# Following a nanobody across the surface of a DUF3343 protein

The target was a DUF3343 domain-containing protein from Intestinibacter, and the sequence used may be just one domain of it. The site spanned helical surface, several strands and neighbouring loops. The binder was a 115-residue nanobody, with three variable loops (CDR1 to CDR3) on a supporting framework.

Target sequence: MNEMYIISFNSTHQAIKCDKVFGKNEMDYAVLPTPREITQSCGISIKFSIENIDNVKEIIDENQIEYKGMYKIFKQDGKKQVEEIN

Starting nanobody: QVQLQESGGGLVQAGGSLRLSCAVSGITVSDLYSYWYRQAPGKQRELVAIIYENGNQVYADSAKGRFTISRDNTKNTVYLQMDNLKPEDTAVYYCNAGTIFNQYWGQGTQVTVSS

Predicted structure:
């Protein structure tokens, strides 16, 4: 894939809550470490499909999941780029 | 040609210990972040532990204080040391590893903890 989309979190608790909620709702997602381009500290992020972004946001709001941001990660000229989305 | 193969599962009495191994081929394990997940019958998959490329570790609450994730770069292998096992730890344990663009999964290894 040329790009991916993630939700990053300020706390491990919120990331694990999101993982549990997305699993219960049978979302298309994966757990991964937060890329260093977003933060130099380690953290947990949730990868999701951009075509599902409206459903992702709805589920997050309905379950009062707190997150740091949503990001697009892609390669441009062989270099990783990170853009916040919204 | 990246492959992850779990081993080390089995039957163990409550209070016992197991060490799971995830042998990685086709890529250098120190270039990866690695995870252990588990799934019990009829339950959703849950995260157990993560080890980052830099060696930092993160644990789910259910694993803290009892489980240790580690990596041996000379053997290209990721481990999960599980101590003080409880019946609720019974599950298939999967290793996952990857980079931000590529994820790889193992086939799973069964852990059964008897009371």

All structures and outcomes here were computed, so each verdict reflects a predicted interface and not a measured affinity. Each round mutated the best design so far, called the reference, and was compared with it. Numbering is sequential along each chain, with no antibody scheme. Mutations are always in the nanobody, and target residues are identified as such.

## The CDR loops and the target's strands

Round 1 combined I50S in CDR2 with I100L and F101G in CDR3, and was predicted to be harmful. Neither the starting nanobody nor this variant had a reliable pose, so there were no contacts to explain the result. Two large hydrophobic side chains had been cut back, but whether that mattered was unclear. The starting design remained the reference.

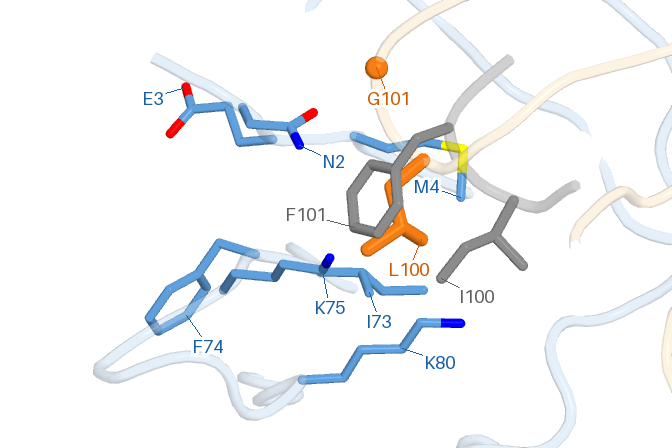
I100L and F101G near target M4, I73 and K75, with old side chains in gray, new ones in orange and target residues in blue. In every panel, a dashed line is a polar contact in that particular model; the description keeps to bonds found in a majority of the models.

Round 2 made Y33F in CDR1, N54D in CDR2 and I100Y in CDR3, which together were predicted to be helpful. The nanobody now settled into a defined position. F33 rested on target P33, while Y100 lay against target M4, L32, P33, P35 and I73 and hydrogen-bonded to the backbone of target P33. D54 made no lasting contact. Aromatic rings stack well on proline and spread over aliphatic side chains, which plausibly suited this hydrophobic patch. All three mutations entered the reference.

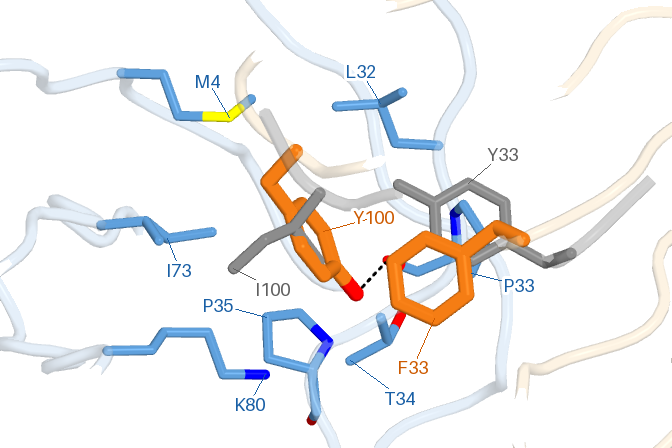
I100Y and Y33F beside target M4, L32, P33 and P35.

In round 3, F33L, Y59R and Y100L were predicted to be harmful, and the pose became uncertain again. The rings at 33 and 100 had both lain on target P33, whereas Y59 had only grazed target T12. Leucine is hydrophobic but has no flat face or hydroxyl, so the lost rings seemed the likelier cause, although the new arginine could not be excluded. The reference stayed.

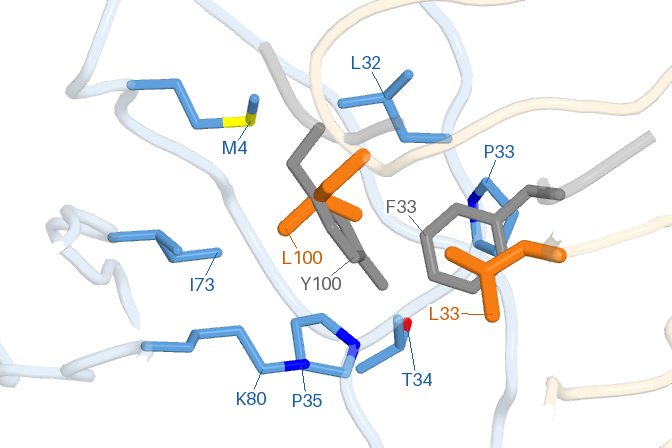
Y100L and F33L near target M4, L32, P33 and P35.

Round 4 introduced two arginines, F33R and Y52R, and was predicted to be very harmful. Both original rings had contacted target P33, and Y52 had also lain against target G43 and hydrogen-bonded to the backbones of target T34 and G43. No dependable pose survived. Long cationic side chains were probably a poor match for a nonpolar patch with target R36 close by. Neither was kept.

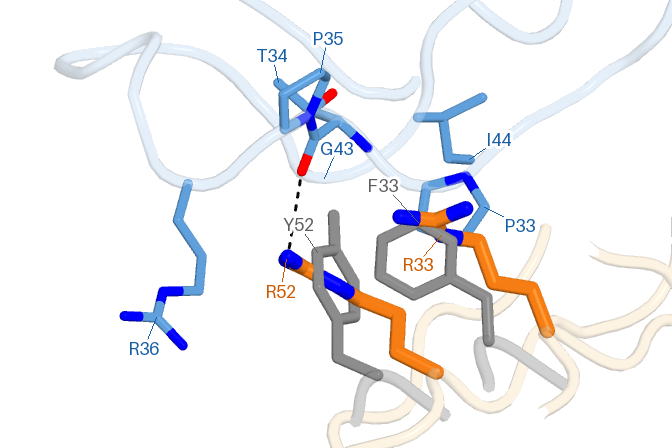
Y52R and F33R near target P33, T34, R36 and G43.

Y35W, Y52E and F101Y, tried in round 5, were predicted to be harmful. In the reference, Y35 covered target L32 and P33, Y52 sat by target P33 and G43, and F101 leaned on target K75. The variant could not be placed reliably. The bulk of tryptophan or the charge of glutamate might have disturbed the fit, but the causes could not be separated, and the set was dropped.

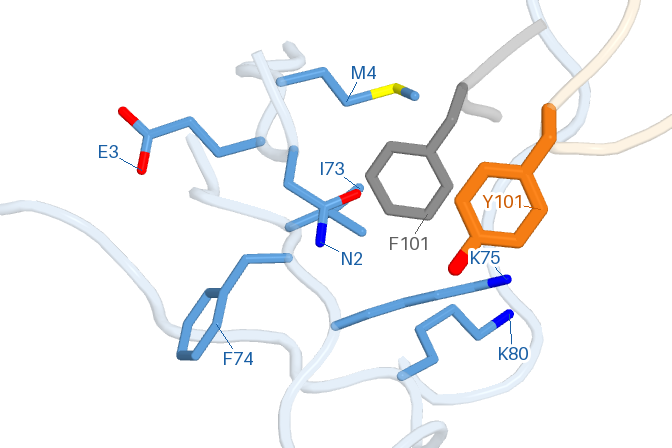
F101Y near target M4, I73 and K75.

## CDR2, CDR3 and the edges of the site

Round 6 replaced two aromatics with aspartate, Y52D and F101D, and was predicted to be very helpful. D52 kept only the contact with target P33, and D101 left target K75 to brush target M1. The larger changes lay elsewhere. Framework E46 formed a salt bridge with target K20, and D61 hydrogen-bonded to target T12. Y100 gained target M1 while giving up target P33 and P35, including its hydrogen bond there. Removing two bulky rings apparently let the nanobody reseat and bring its framework against the helix. This became the reference.

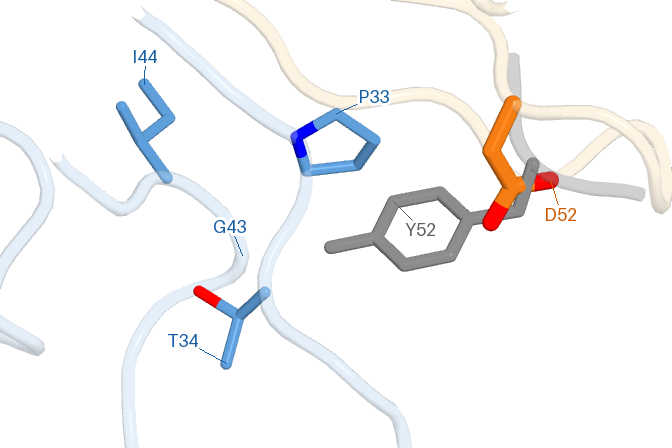
Y52D beside target P33, T34, G43 and I44.

Round 7 paired V58I with H103's introduction in place of glutamine, Q103H, and was predicted to be helpful. I58 contacted target G43 and I44 as valine had, and its extra carbon may have filled that space better. Position 103 merely shifted from grazing target L32 to grazing target A30, and D61 lost its bond to target T12. The contacts did not clearly account for the gain. Both mutations were carried forward.

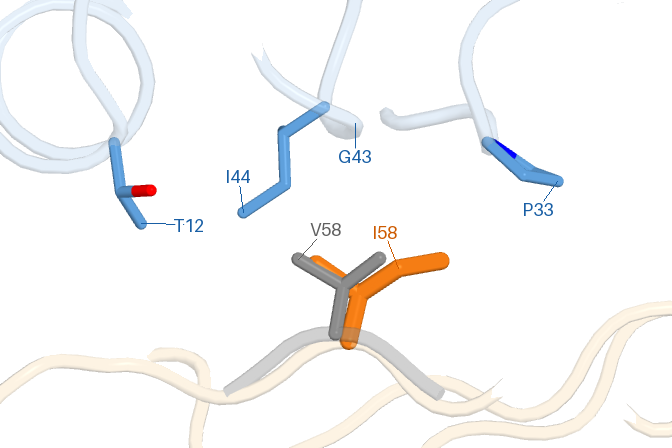
V58I beside target P33, G43 and I44.

The round 8 set, D54T, I58T and D101Y, was predicted to be harmless, with no clear gain either. Position 54 still only brushed target R36, and T58, branched like isoleucine, held on to target G43 and I44. In the current reference, D101 formed a salt bridge with target K47, which Y101 exchanged for a hydrogen bond to the backbone of target N2. The bridge therefore looked replaceable, at least in this combination. The reference was unchanged.

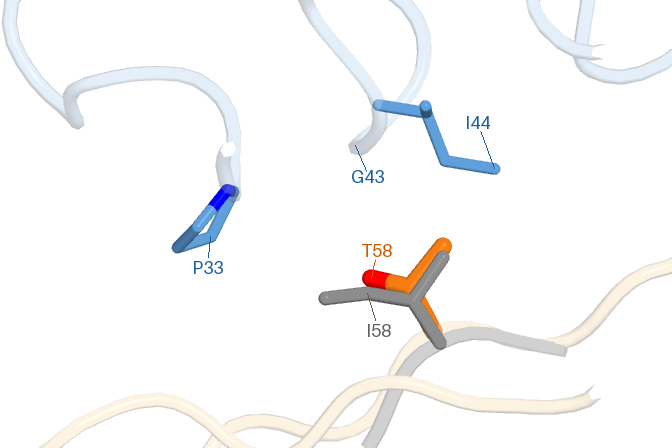
I58T beside target P33, G43 and I44.

## CDR1 and the strand from target A30 to P33

For round 9, F33I and D101I were predicted to be very harmful. F33 had spanned target L32 and P33, but I33 reached only the proline. I101 lost the salt bridge to target K47 and, unlike the tyrosine of round 8, found no substitute. Reduced hydrophobic coverage and a lost polar contact could both have contributed, and the pair was discarded.

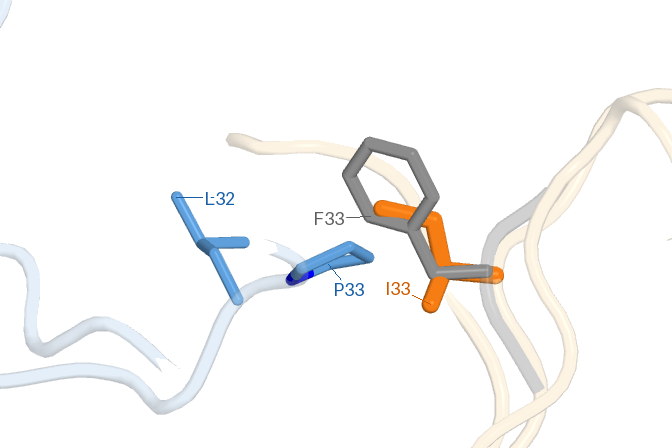
F33I beside target L32 and P33.

Round 10 made Y35F and H103I, a pair predicted to be very harmful. F35 still touched target V31 but lacked the hydroxyl with which Y35 had bonded to its backbone. I103 only skimmed target A30, V31 and L32. The salt bridges from E46 to target K20 and from D101 to target K47 both disappeared. New contacts did not compensate: I50 met target I44, and Y100 and D101 bonded to the backbones of target P33 and M1, respectively. The hydroxyl may have helped hold the nanobody in register. Neither mutation was retained.

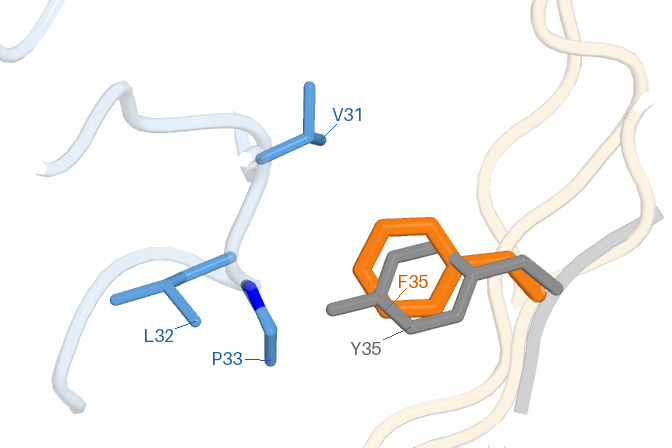
Y35F beside target V31, L32 and P33.

Round 11 changed CDR3 alone, with Y100D, N102D and H103Q, and was predicted to be very harmful. D100 kept its backbone hydrogen bond to target K47 and still touched target M4 and L32, but no longer reached target M1. Neither D102 nor Q103 held a contact. Putting a carboxylate against methionine and leucine in place of a broad ring was the likeliest cost. The reference stood.

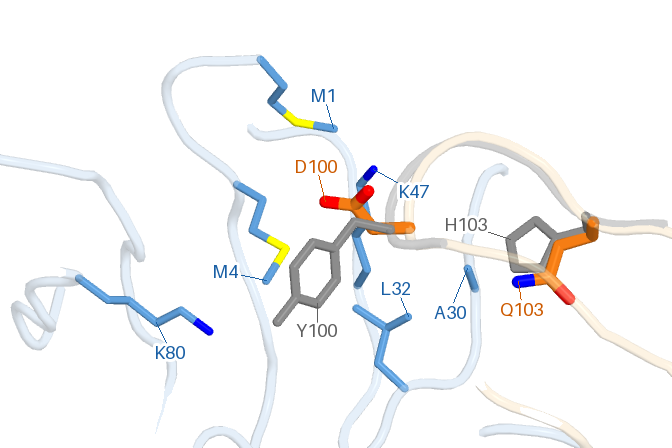
Y100D and H103Q near target M1, M4, A30, L32 and K47.

In round 12, F33Y, I50R and I58F were predicted to be very harmful, and no reliable pose remained. The original residues had all made nonpolar contacts: F33 with target L32 and P33, I50 with target P33, and I58 with target G43 and I44. Adding a hydroxyl, a charge and a larger ring may have crowded this surface. The variant was set aside.

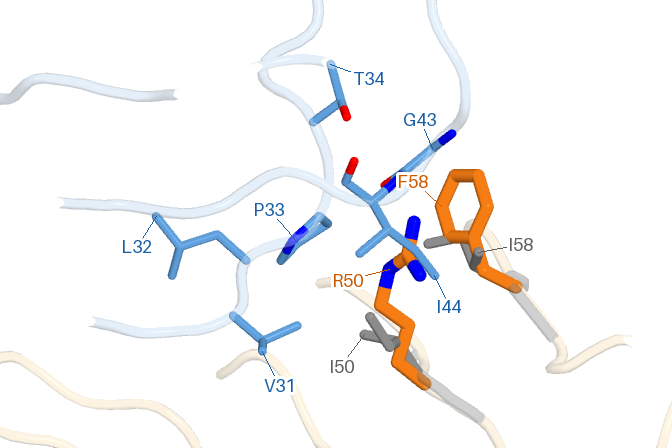
I58F and I50R, laid onto the earlier design's pose, near target L32, P33, G43 and I44.

Round 13 moved a hydroxyl between rings with F33Y and Y35F, added D52Q, and was predicted to be very harmful. Y33 lost target L32, while F35 spread over target V31, L32 and P33 without the backbone hydrogen bond. Q52 stayed on target P33 and I50 gained target I44, but framework Q44 stopped resting on target K20 and D101 lost its salt bridge. As in round 10, removing the hydroxyl at 35 coincided with losses elsewhere, suggesting a shifted fit. Nothing was kept.

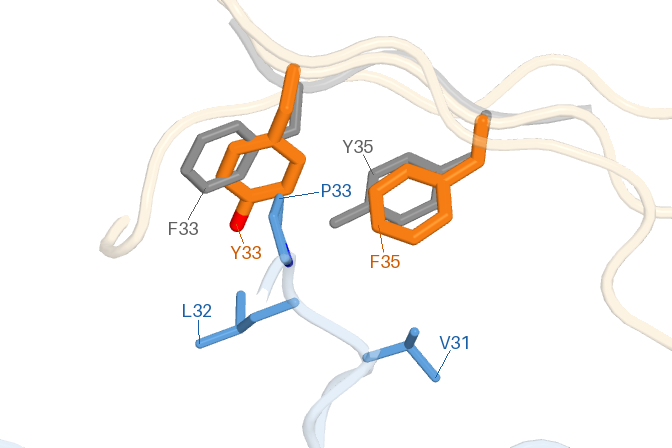
Y35F and F33Y beside target V31, L32 and P33.

## Target P33, G43 and I44, and the patch around target M4

D52L, Y100I and H103Q made up round 14, which was predicted to be very harmful. L52 moved from target P33 to G43, and I100 kept only target M4, losing target M1, L32 and the bond to K47. Both Q44 and E46 let go of target K20, and I58 left target G43. In exchange, Q103 bonded to the backbone of target V31, Y37 bonded to target D19, and I50 met target I44. Hydrophobicity alone seemed insufficient at 100, though D52L may have shared the blame. The reference was retained.

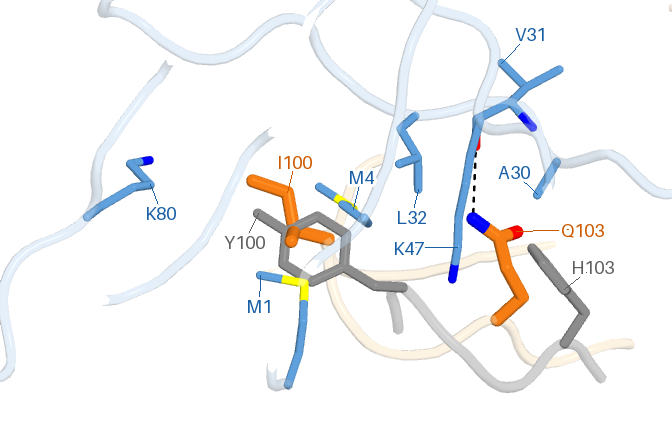
Y100I and H103Q near target M1, M4, V31, L32 and K47.

Round 15 tried D52E and D101R, and the pair was predicted to be very harmful. The longer E52 stayed on target P33 and gained a salt bridge with target R36. R101 lost the bridge to target K47 and only brushed that lysine and target M1. Like charges side by side were a plausible penalty, although glutamate had also appeared at 52 in the unfavourable round 5. A new salt bridge did not rescue the design, which was dropped.

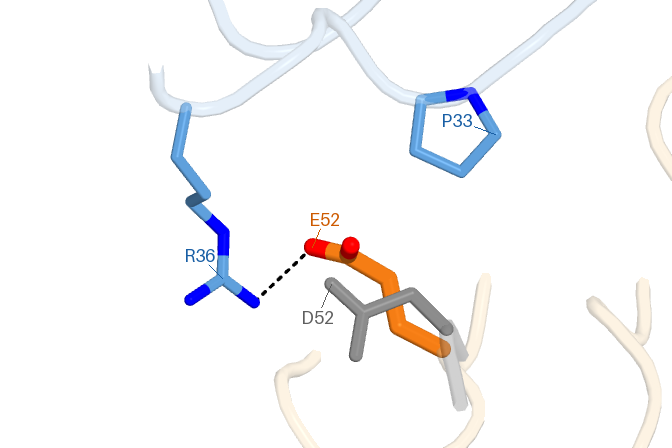
D52E beside target P33 and R36.

Round 16, with F33H and I58Q, was predicted to be harmful. The smaller, more polar ring of H33 held target P33 but lost target L32. Q58 still met target G43 and I44, and I50 gained target I44. Similar contacts probably concealed poorer chemistry, with polar groups now lying on nonpolar surface. The reference did not change.

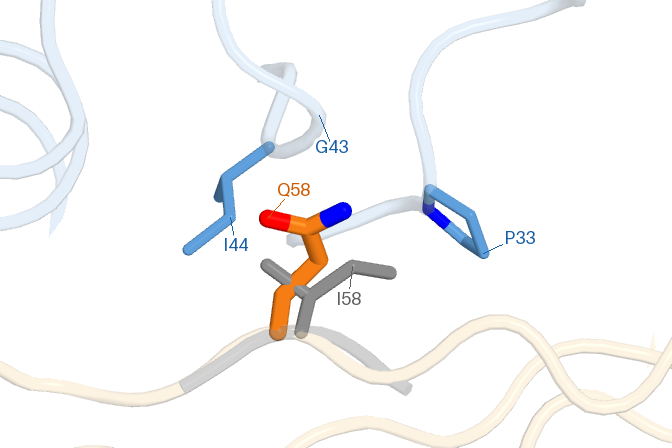
I58Q beside target P33, G43 and I44.

The mutations of round 17, Y35R and Y100A, were predicted to be very harmful. R35 still hydrogen-bonded to the backbone of target V31 but no longer lay against that residue. A100 kept target L32 and the backbone bond to target K47 while losing target M1 and M4. Q44 left target K20, and I50 gained target I44. Since both hydrogen bonds survived, the packing of the tyrosine rings appeared to matter in its own right. Both tyrosines stayed.

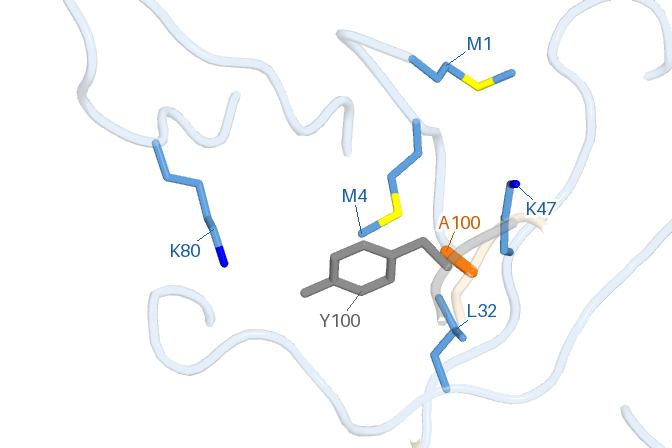
Y100A near target M1, M4, L32 and K47.

In round 18, I58N and D101W were predicted to be very harmful. N58 remained against target G43 and I44, while W101 traded the salt bridge for contact with target M1. I50 gained target I44 and Y100 gained target P35, to no net benefit. Comparison with round 8 suggested that asparagine lacked threonine's useful shape, or that tryptophan missed the hydrogen bond made by tyrosine. The pair was rejected.

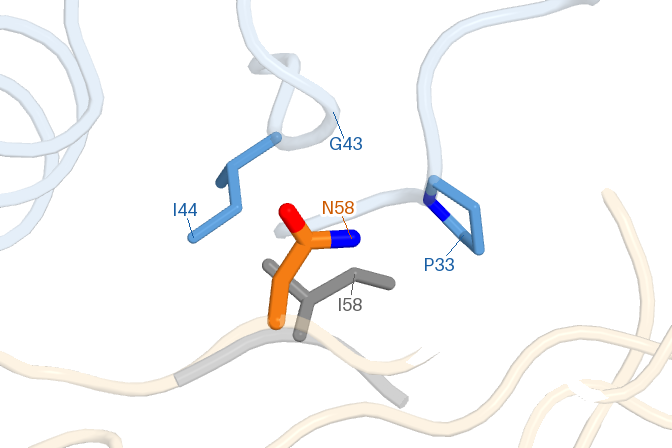
I58N beside target P33, G43 and I44.

## The margins of CDR1 and CDR3

Round 19 brought V29F, S34A and T99D, which were predicted to be helpful. Positions 29 and 34 had no steady contact with the target before or after, and D99 grazed target L32 just as threonine had. The contacts did not explain the gain, though an effect on loop shape was possible. All three were kept.

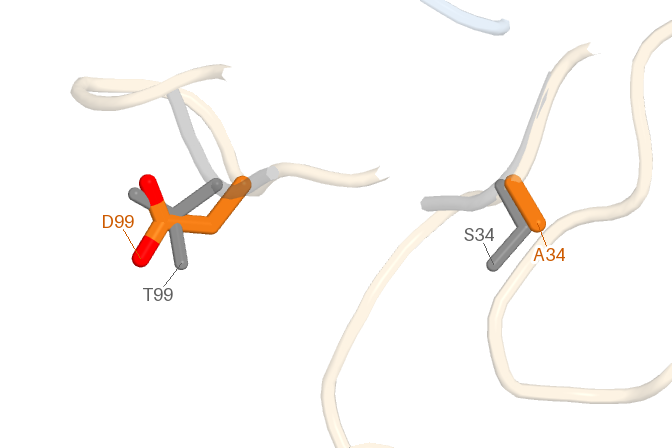
T99D and S34A, with no target residue close enough to be drawn.

## The whole interface

The round 19 design was the best overall, with a confidently modelled interface predicted to be far better than that of the start. It carried V29F, Y33F, S34A, Y52D, N54D, V58I, T99D, I100Y, F101D and Q103H.

Final nanobody: QVQLQESGGGLVQAGGSLRLSCAVSGITFSDLFAYWYRQAPGKQRELVAIIDEDGNQIYADSAKGRFTISRDNTKNTVYLQMDNLKPEDTAVYYCNAGDYDNHYWGQGTQVTVSS

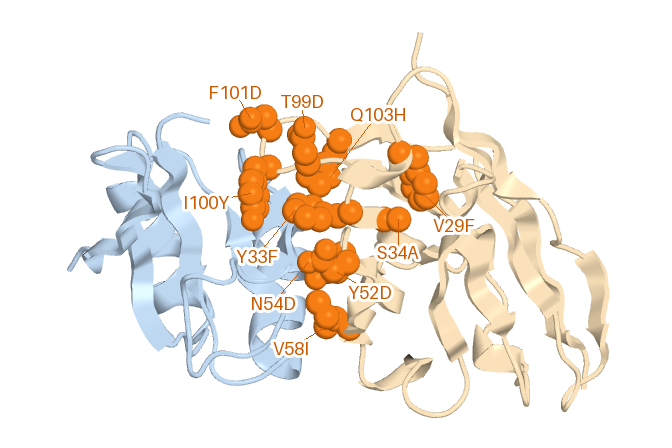
The final complex, with the target in pale blue, the nanobody in pale orange and side chains that differ from the start as orange spheres.

Because every round changed several residues, preferences at single positions remained inferences. The predictions favoured aromatic cover for the target's hydrophobic strands: F33 on target L32 and P33, Y35 offering both ring and hydroxyl to target V31, and Y100 across target M1, M4 and L32, with its backbone bonded to target K47. They favoured a short aspartate at 52 beside target P33, and a compact branched residue at 58, preferably isoleucine, against target P33, G43 and I44.

Around this core, the models favoured polar partners for two lysines. Framework Q44 lay against target K20 and bonded to its backbone, E46 paired with its charge, and D101 paired with target K47, although tyrosine at 101 was tolerated in one combination.

The predictions argued against replacing the rings at 33, 35 and 100 with aliphatic or charged side chains, removing the hydroxyl at 35, placing amides at 58, and putting arginine near target P33 or K47. They also gave little reward for extra contacts gained at the expense of these anchors.